The starting design was a nanobody of 114 residues, modelled against the abasic site processing protein from Flavobacteriaceae. Each effect on binding described here comes from a calculation on predicted structures, with no experiment behind it. Residues are numbered sequentially along each chain, not by an antibody scheme.

Target: MCYHTSQKKQNRETIKNDFGVNVIDSDYIPTYYHVNGFQRPQMMVITEQEPEKIQLATWSIAPPNSEDIMGYWKKTGGGCVNTRIESLFEARTPYWKKDAILGNKCVFIVDGMFKVYTASNKNKIPMLVRRPNDELFGVLGYYTEQGGILTASMLTTDSDDFIGQFHKRMTFAFEPQDVEYFFQLNSEEDFKNEIQVHQTRGFEYYSVSHDVINSHKESNRPDIISKVDYPELNTLF

Starting design: QVQLVESGGGLVQAEGSLRLSCLVSGDTSDARSVGWYRQAPGKQREFVARIYLLGPISYADSVRGRFTISKDNSKKTLYLQMGSLQPEDTAVYYCRLDSYGEYWGQGTQVTVSS

Folding the sequences together gives this model.
């Protein structure tokens, strides 16, 4: 489950300094204690075409020439918020996606990822995965542009052992200083090599309210990120 | 805090077996993983095997199929059952527990003779 995130920072100078950029090209800072990508929220991104600034993108990628963007999103669902990196090198993949991954990479700026652990009794327990000091991090994606509007999807790959505790797929999460490294991935071979070596490092997690995964509950509130204990969770000893 | 005490090391013939133990004491309520690392003379410390709190057991490729990690929660003890030992497995073996930081034991020497 790679479509639930947080981004709670509001101080522009902190955000700019963390990612080493000159400007945030937006009148406001999108702020979410929790947000679901299927709500197509505005997200802060750094694009490889304009790496000196932070811009807003809609988290739900669309083709650059779509006449019915909403219809496209409803038809493809999760394929608009998360894209399997392996699929982008398959012969049947639309050319606009192949072009975008090679020239239009972006980095989502977030401070948390929500994952779902399925306990042995089949109960689903949401977990907040974040940096120990609640620091910002990047998540690799790609984007298209139409009429000055950016739309973007996160990229996913097979999980490492850490994220594999929760799910078989993961995003490429990384520290802000690695943005340039990820923008230099520009061939199928580069991505295949990165898939083999990428590891989720320096993250912690804790369990949070079920409201994160209940679509009928308001979940974008400060206390959604509070620790919630579940009796189903074991300890190591 | 957390304390880790390894035992069970020693000298063993090639193709032999050995079982390492790691007694874990202190407050482990925030621990997220526990495992084994090793360091051969003149080499960097390397990962061997790990149990994550929520699921998977992970092994280094060099030991997969020969070593088995396990734990006994009632005894607060982590184990490493080592089989088909080779001289290349000679190292100091360390128990490690990950929480909000990392904890290491003092290590136990394993020497595999040909």
């Amino acid at each position: 489950m790679c479509y639930h995130t947080s981004q709670k920072k509001q101080n522009r100078e902190t955000i700019k300094n963390d990612f080493g950029v000159n400007v945030i090209d937006s009148d406001y800072i999108p702020t979410y204690y929790h947000v679901n990508g299927f709500q197509r929220p505005q997200m802060m991104v750094i694009t490889e075409q304009e790496p000196e600034k932070i811009q807003l993108a809609t988290w739900s990628i669309a083709p650059p020439n779509s006449e019915d963007i909403m219809g496209y999103w409803k038809k493809t669902g999760g394929g608009c918020v998360n894209t399997r990196i392996e699929s982008l090198f398959e012969a049947r993949t639309p050319y606009w996606k192949k072009d975008a991954i090679l020239g239009n990479k972006c980095v989502f700026i977030v401070d948390g990822m929500f994952k779902v652990y399925t306990a042995s009794n089949k109960n689903k327990i949401p977990m907040l995965v974040r940096r120990p000091n609640d620091e910002l991090f990047g998540v690799l994606g790609y984007y298209t542009e139409q009429g000055g509007i950016l739309t973007a999807s996160m990229l996913t790959t097979d999980s490492d052992d850490f994220i594999g505790q929760f799910h078989k797929r993961m995003t490429f999460a990384f520290e802000p200083q690695d943005v340039e490294y990820f923008f230099q991935l520009n061939s199928e071979e580069d991505f295949k090599n990165e898939i083999q070596v990428h590891q989720t490092r320096g993250f912690e997690y804790y369990s949070v309210s079920h409201d994160v995964i209940n679509s009928h509950k308001e979940s974008n509130r400060p206390d959604i990120i509070s620790k919630v204990d579940y009796p189903e969770l074991n300890t190591l000893f | 805090q957390v304390q880790l005490v390894e035992s069970g090391g020693g000298l063993v013939q090639a193709e032999g077996s050995l079982r390492l133990s790691c007694l874990v004491s202190g407050d482990t309520s925030d621990a997220r993983s526990v495992g084994w690392y090793r360091q051969a003379p003149g080499k960097q410390r390397e990962f061997v095997a790990r149990i994550y709190l929520l699921g998977p057991i992970s092994y280094a490729d060099s030991v997969r199929g020969r070593f088995t990690i396990s734990k006994d929660n009632s005894k607060k003890t982590l184990y490493l059952q080592m089989g088909s030992l080779q001289p290349e497995d000679t190292a100091v073996y360390y128990c490690r527990l990950d929480s909000y930081g990392e904890y290491w034991g003092q290590g136990t020497q394993v020497t595999v003779s040909s």

The nanobody sat across two neighboring patches. In CDR2, Y52 lay against the target's helical D161, F162 and Q165, while L54 reached the target's Y117, M127, Q165, F166 and Y205. Nearby, R32 of CDR1 also rested on Y205. The other patch was the target's C-terminal tail: the binder's A31, V34 and L53 met L236, and V34 joined framework residues V24, K71, N73 and K76 around F237. Each mutant was built from the running best, initially this design, and compared with it.

Mutant 1 was L53->S/Y100->F. L53 had packed against the target's T235 and L236, whereas Y100 in CDR3 only grazed E204. The mutant was predicted to bind far worse, and no reliable pose emerged. Serine may have left the tail poorly covered, although the loss of the tyrosine hydroxyl was not tested separately.

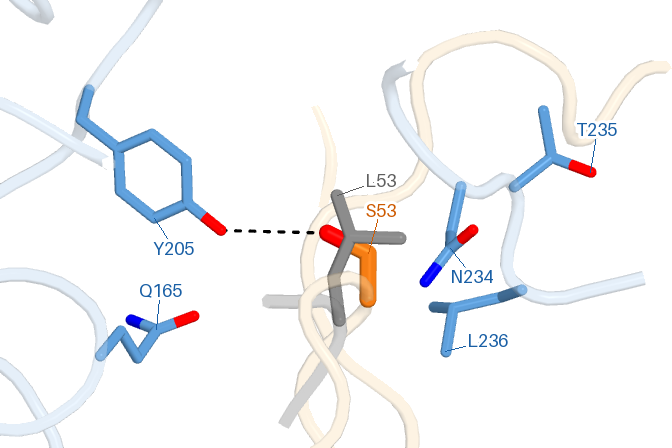
L53->S is shown near the target's N234, T235 and L236, with the old side chain gray, the new one orange and target residues blue. Each close-up shows one of several predicted models, with close polar atoms joined by dashes; the text follows the consensus of the predictions, so the two can differ.

Mutant 2 carried only Y52->K, replacing the ring that lay on the target's D161, F162 and Q165. Predicted affinity decreased sharply, and the complex could not be modelled with confidence. Lysine might in principle pair with D161, but a flexible, charged chain was probably a poor replacement for a broad packing surface.

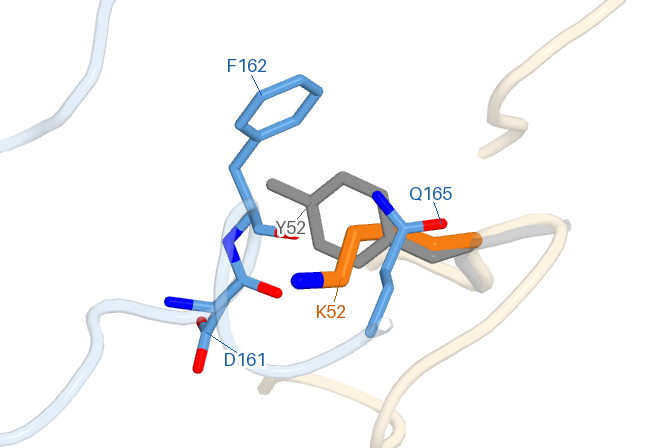
Y52->K, laid onto the earlier design's pose, is shown with the target's D161, F162 and Q165.

In mutant 3, L53->R/G55->M/Y100->Q, the leucine on the target's T235 and L236 changed along with two residues that brushed Q165 and E204, respectively. The calculation strongly disfavored it and left its placement uncertain. A charge beside L236 could have been costly, as could a side chain where glycine had given CDR2 freedom to turn.

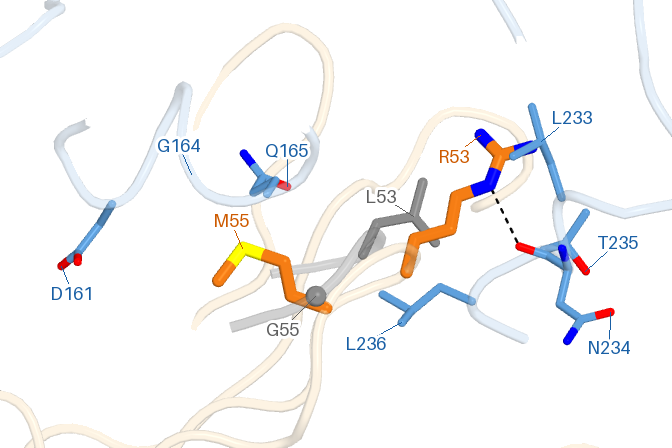
L53->R and G55->M are shown with the target's G164, Q165, T235 and L236.

Mutant 4 was T28->V/L53->I/L54->N. T28 in CDR1 had lightly touched the target's F237, L53 lay on the tail, and L54 sat among Y117, M127, Q165, F166 and Y205. The modelled interaction became much weaker, with no dependable pose. Putting polar asparagine into that largely hydrophobic cluster was a plausible cause, though the other substitutions may have contributed.

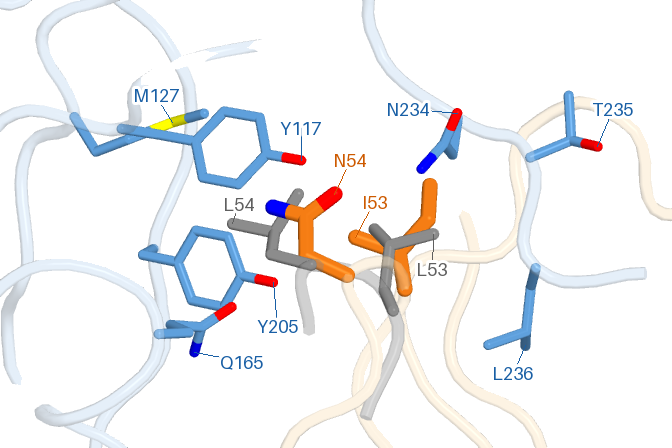
L54->N and L53->I are shown with the target's Y117, M127, Q165, Y205 and L236.

Mutant 5, V34->W, enlarged a CDR1 residue that touched the target's L236 and F237. It was predicted to bind far more weakly and had no convincing docked arrangement. The indole probably took up space that the tail needed.

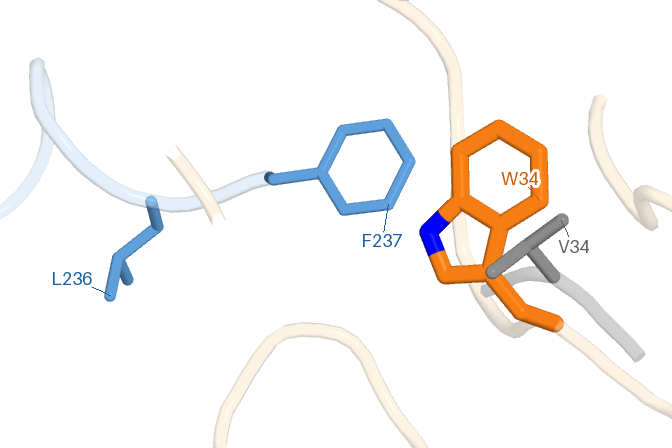
V34->W is shown beside the target's L236 and F237.

Mutant 6 made the CDR2 substitutions Y52->L/L53->Q/S58->T. Y52 had covered the target's D161, F162 and Q165, L53 had packed on T235 and L236, and S58 had hydrogen-bonded to D161. This mutant was predicted to bind better and became the running best. Q53 formed hydrogen bonds to the target's Y205 and the backbone of N234. L52 kept D161 and Q165 but lost F162, and T58 preserved the bond to D161. Elsewhere, the binder's T28 settled on F237, while P56 left Q165 and K76 left F237. Glutamine's length and amide plausibly let it bridge the target's strand and tail, but no mutant isolated its effect.

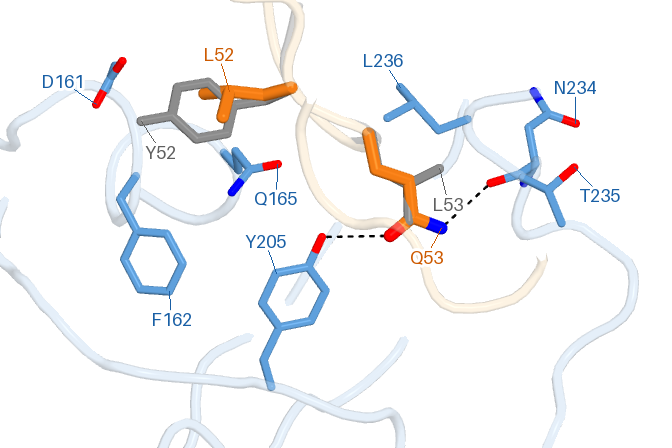
L53->Q and Y52->L are shown with the target's D161, F162, Q165, Y205 and N234.

Mutant 7 was R50->K/L52->H. In the running best, R50 of CDR2 formed a salt bridge with the target's D161, and L52 packed on D161 and Q165. Predicted affinity fell steeply, and the model gave no trustworthy pose. Lysine kept the charge but had less reach than arginine, and histidine made position 52 more polar; either could have unsettled the contact with the helix.

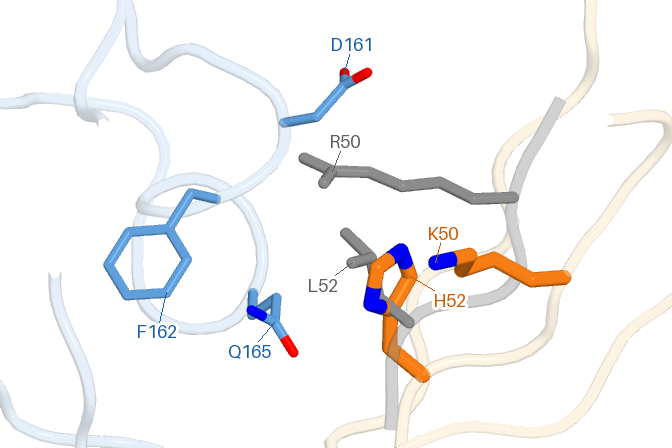
L52->H and R50->K are shown with the target's D161, F162 and Q165.

Mutant 8, R32->I/R50->Y/Q53->Y, altered R32, which hydrogen-bonded to the backbone of the target's Y205, together with R50 at D161 and Q53 between Y205 and N234. It was predicted to bind much worse, and its position on the target was unresolved. Exchanging so many polar partners for hydrophobic or aromatic groups may have left the target's polar atoms unsatisfied.

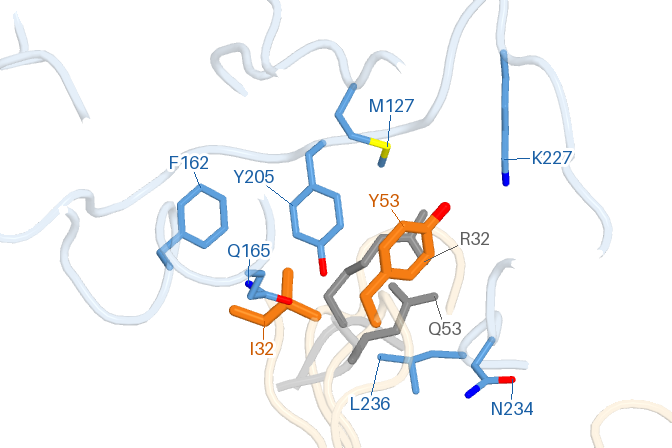
Q53->Y and R32->I are shown with the target's F162, Q165, Y205 and N234.

Mutant 9 was R32->N/L52->Y. R32 had packed on the target's Y205 and bonded to its backbone, and L52 had touched D161 and Q165. The modelled interaction grew stronger, and both substitutions were carried forward. N32 kept the contacts with Y205, and the restored Y52 regained F162. The binder's Y100 and G101 gained backbone hydrogen bonds to the target's E204, although R50 lost its salt bridge and L54 lost a backbone bond to Q165. Fuller coverage of the helix, or room for CDR3 to approach past the smaller N32, could have explained the gain.

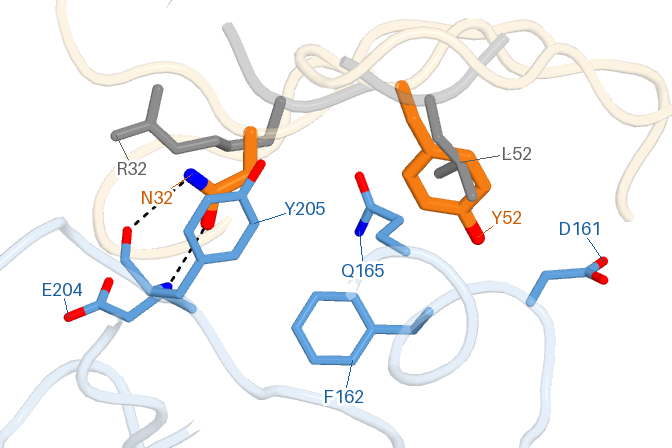
L52->Y and R32->N are shown with the target's D161, F162, Q165, E204 and Y205.

Mutant 10 was Y52->W/L54->I/L97->R. Y52 lay along the target's helix, L54 contacted Y117, Q165, F166 and Y205, and L97 in CDR3 skimmed L236 and F237. The calculation disfavored it by a wide margin. Yet W52 and I54 kept their predecessors' partners, I54 added M127, R97 packed on F237 and bonded to its backbone, and the binder's A31 gained a backbone bond with L236. Against this, V34 lost F237, and Q53 lost its hydrogen bonds to Y205 and N234. The new side chains may have shifted the tail at the expense of more valuable contacts.

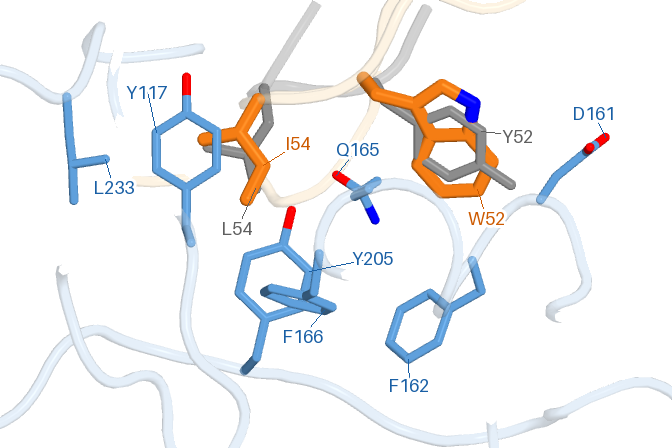
L54->I and Y52->W are shown with the target's Y117, D161, F162, Q165, F166 and Y205.

In mutant 11, D30->N/N32->Y/Q53->V, the affected residues were D30 of CDR1, salt-bridged to the target's K227, N32 on Y205, and Q53, which bonded to Y205 and N234 and touched L236. Binding was predicted to be far weaker, with no well-defined complex. Asparagine could not supply the negative charge, valine could not supply side-chain hydrogen bonds, and tyrosine may have crowded Y205.

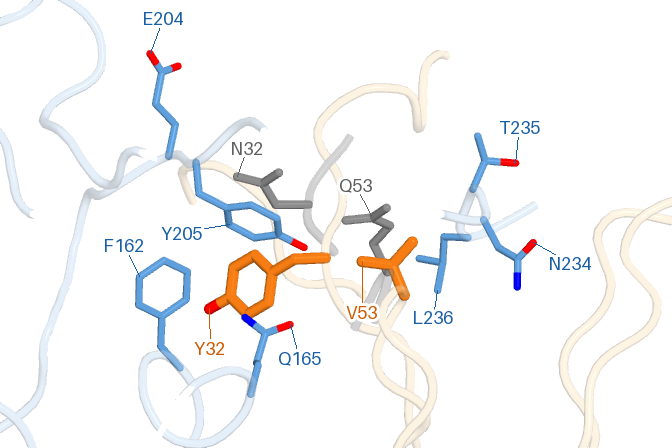
Q53->V and N32->Y are shown with the target's E204, Y205, N234 and L236.

Mutant 12, T28->S/Y52->K, changed the threonine resting on the target's F237 and the tyrosine on D161, F162 and Q165. Predicted affinity decreased greatly, and the pose was unreliable. Given mutant 2, the lysine was probably sufficient to explain this, so little could be concluded about S28.

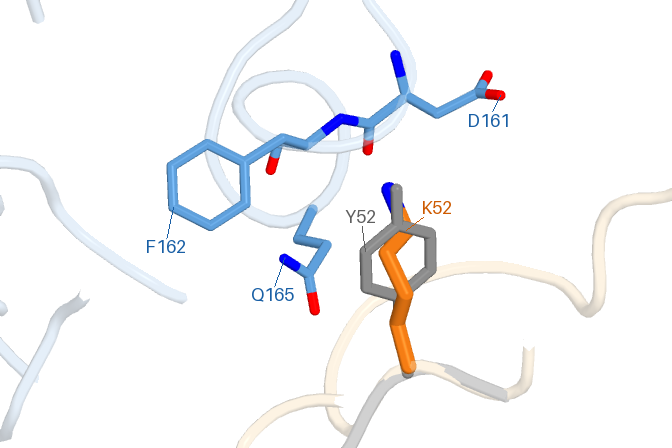
Y52->K, superposed on the earlier design's pose, is shown against the target's D161, F162 and Q165.

Mutant 13 was N32->R/Q53->L/L54->F. N32 and Q53 had both bonded to the target's Y205, Q53 also to N234, and L54 had occupied the mostly aromatic cluster. It was predicted to bind more weakly. R32 retained the contacts with Y205, while L53 packed on T235 and L236 without glutamine's hydrogen bonds. F54 gained M127 and L233 but lost Q165, and the bonds from CDR3 to E204 disappeared. The extra hydrophobic packing apparently did not compensate for the polar contacts given up.

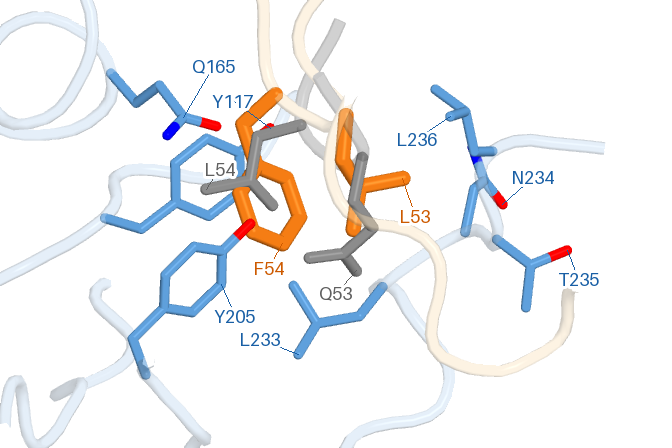
L54->F and Q53->L are shown with the target's Y117, Q165, Y205, L233 and L236.

Mutant 14 carried only Y100->H, at a CDR3 residue that packed on the target's E204 and hydrogen-bonded to it through the backbone. It was predicted to bind more tightly and became the running best. H100 made only glancing contact with the target's P132 and E204, and the bond from the binder's G101 to E204 was also lost. The gain belonged to this substitution, but the contacts did not explain it.

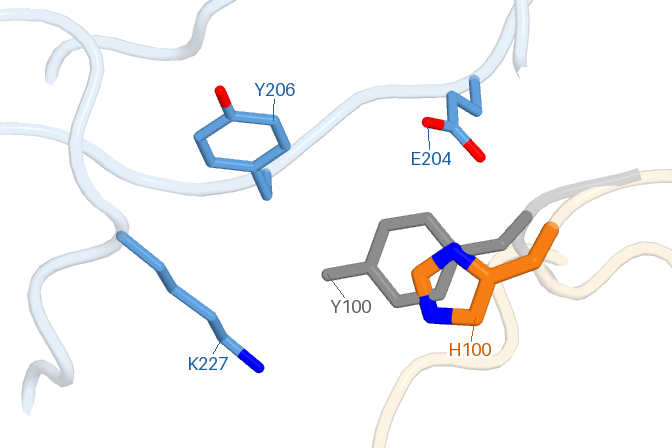
Y100->H is shown with the target's E204, Y206 and K227.

Mutant 15 was N32->S/L54->M/L97->P. N32 had bonded to the backbone of the target's Y205, L54 had touched Y117, Q165, F166 and Y205, and L97 lay at the fringe of L236 and F237. The modelled interaction weakened greatly. S32 still touched Y205 but lost the hydrogen bond, M54 traded Y205 for L233, and P97 had no stable target contact. CDR1 also lost the contacts of T28 with F237, D30 with K227 and A31 with L236. This loosening probably outweighed the gains, which included bonds from M54 to Q165, T58 to D161 and N73 to T235.

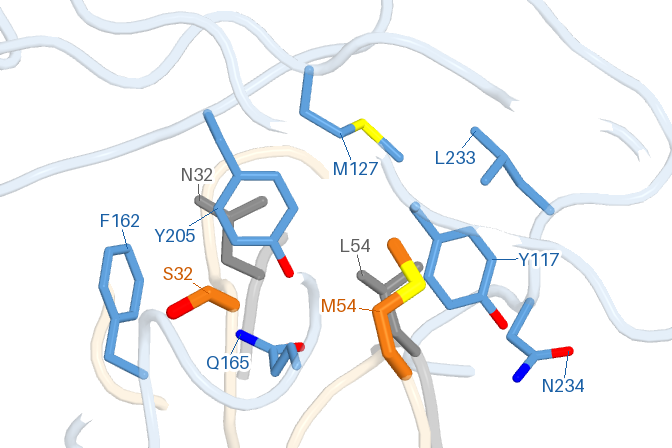
L54->M and N32->S are shown with the target's Y117, Q165, Y205 and L233.

The best design overall was mutant 14, which differed from the start by R32->N/L53->Q/S58->T/Y100->H. It was predicted to bind far better than the starting design, and its interface was modelled with confidence.

Final design: QVQLVESGGGLVQAEGSLRLSCLVSGDTSDANSVGWYRQAPGKQREFVARIYQLGPITYADSVRGRFTISKDNSKKTLYLQMGSLQPEDTAVYYCRLDSHGEYWGQGTQVTVSS

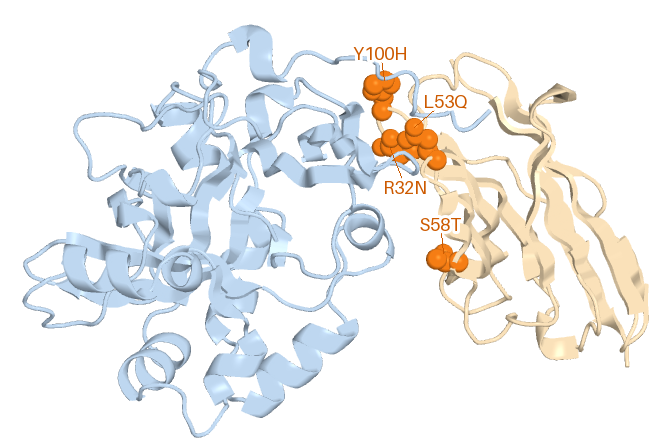
The whole final complex is shown with the target pale blue, the binder pale orange and side chains that differ from the start as orange spheres.

The predictions favored a binder that held the target's helix, Y205 and tail together. On the helix, they favored an uncharged packing residue at binder position 52, with tyrosine covering D161, F162 and Q165, and a small hydroxyl-bearing residue at 58 beside D161. Leucine at 54 suited the cluster of Y117, F166 and Y205. Around Y205, the favored designs offered hydrogen-bonding amides, with N32 meeting its backbone and Q53 linking it to N234. At the tail, compact A31 and V34 left room for L236 and F237, supported by V24, T28, K71, N73 and K76, while D30 paired with the target's K227. Histidine was preferred to tyrosine at 100 for reasons that remained unclear.

The clearest substitutions to avoid, according to the calculation, were lysine at 52 and tryptophan at 34. Every replacement of L54, and every removal of Q53, was also disfavored, though always alongside other changes. Additional contacts did not improve predicted binding when they came with a looser hold on Y205 and the tail.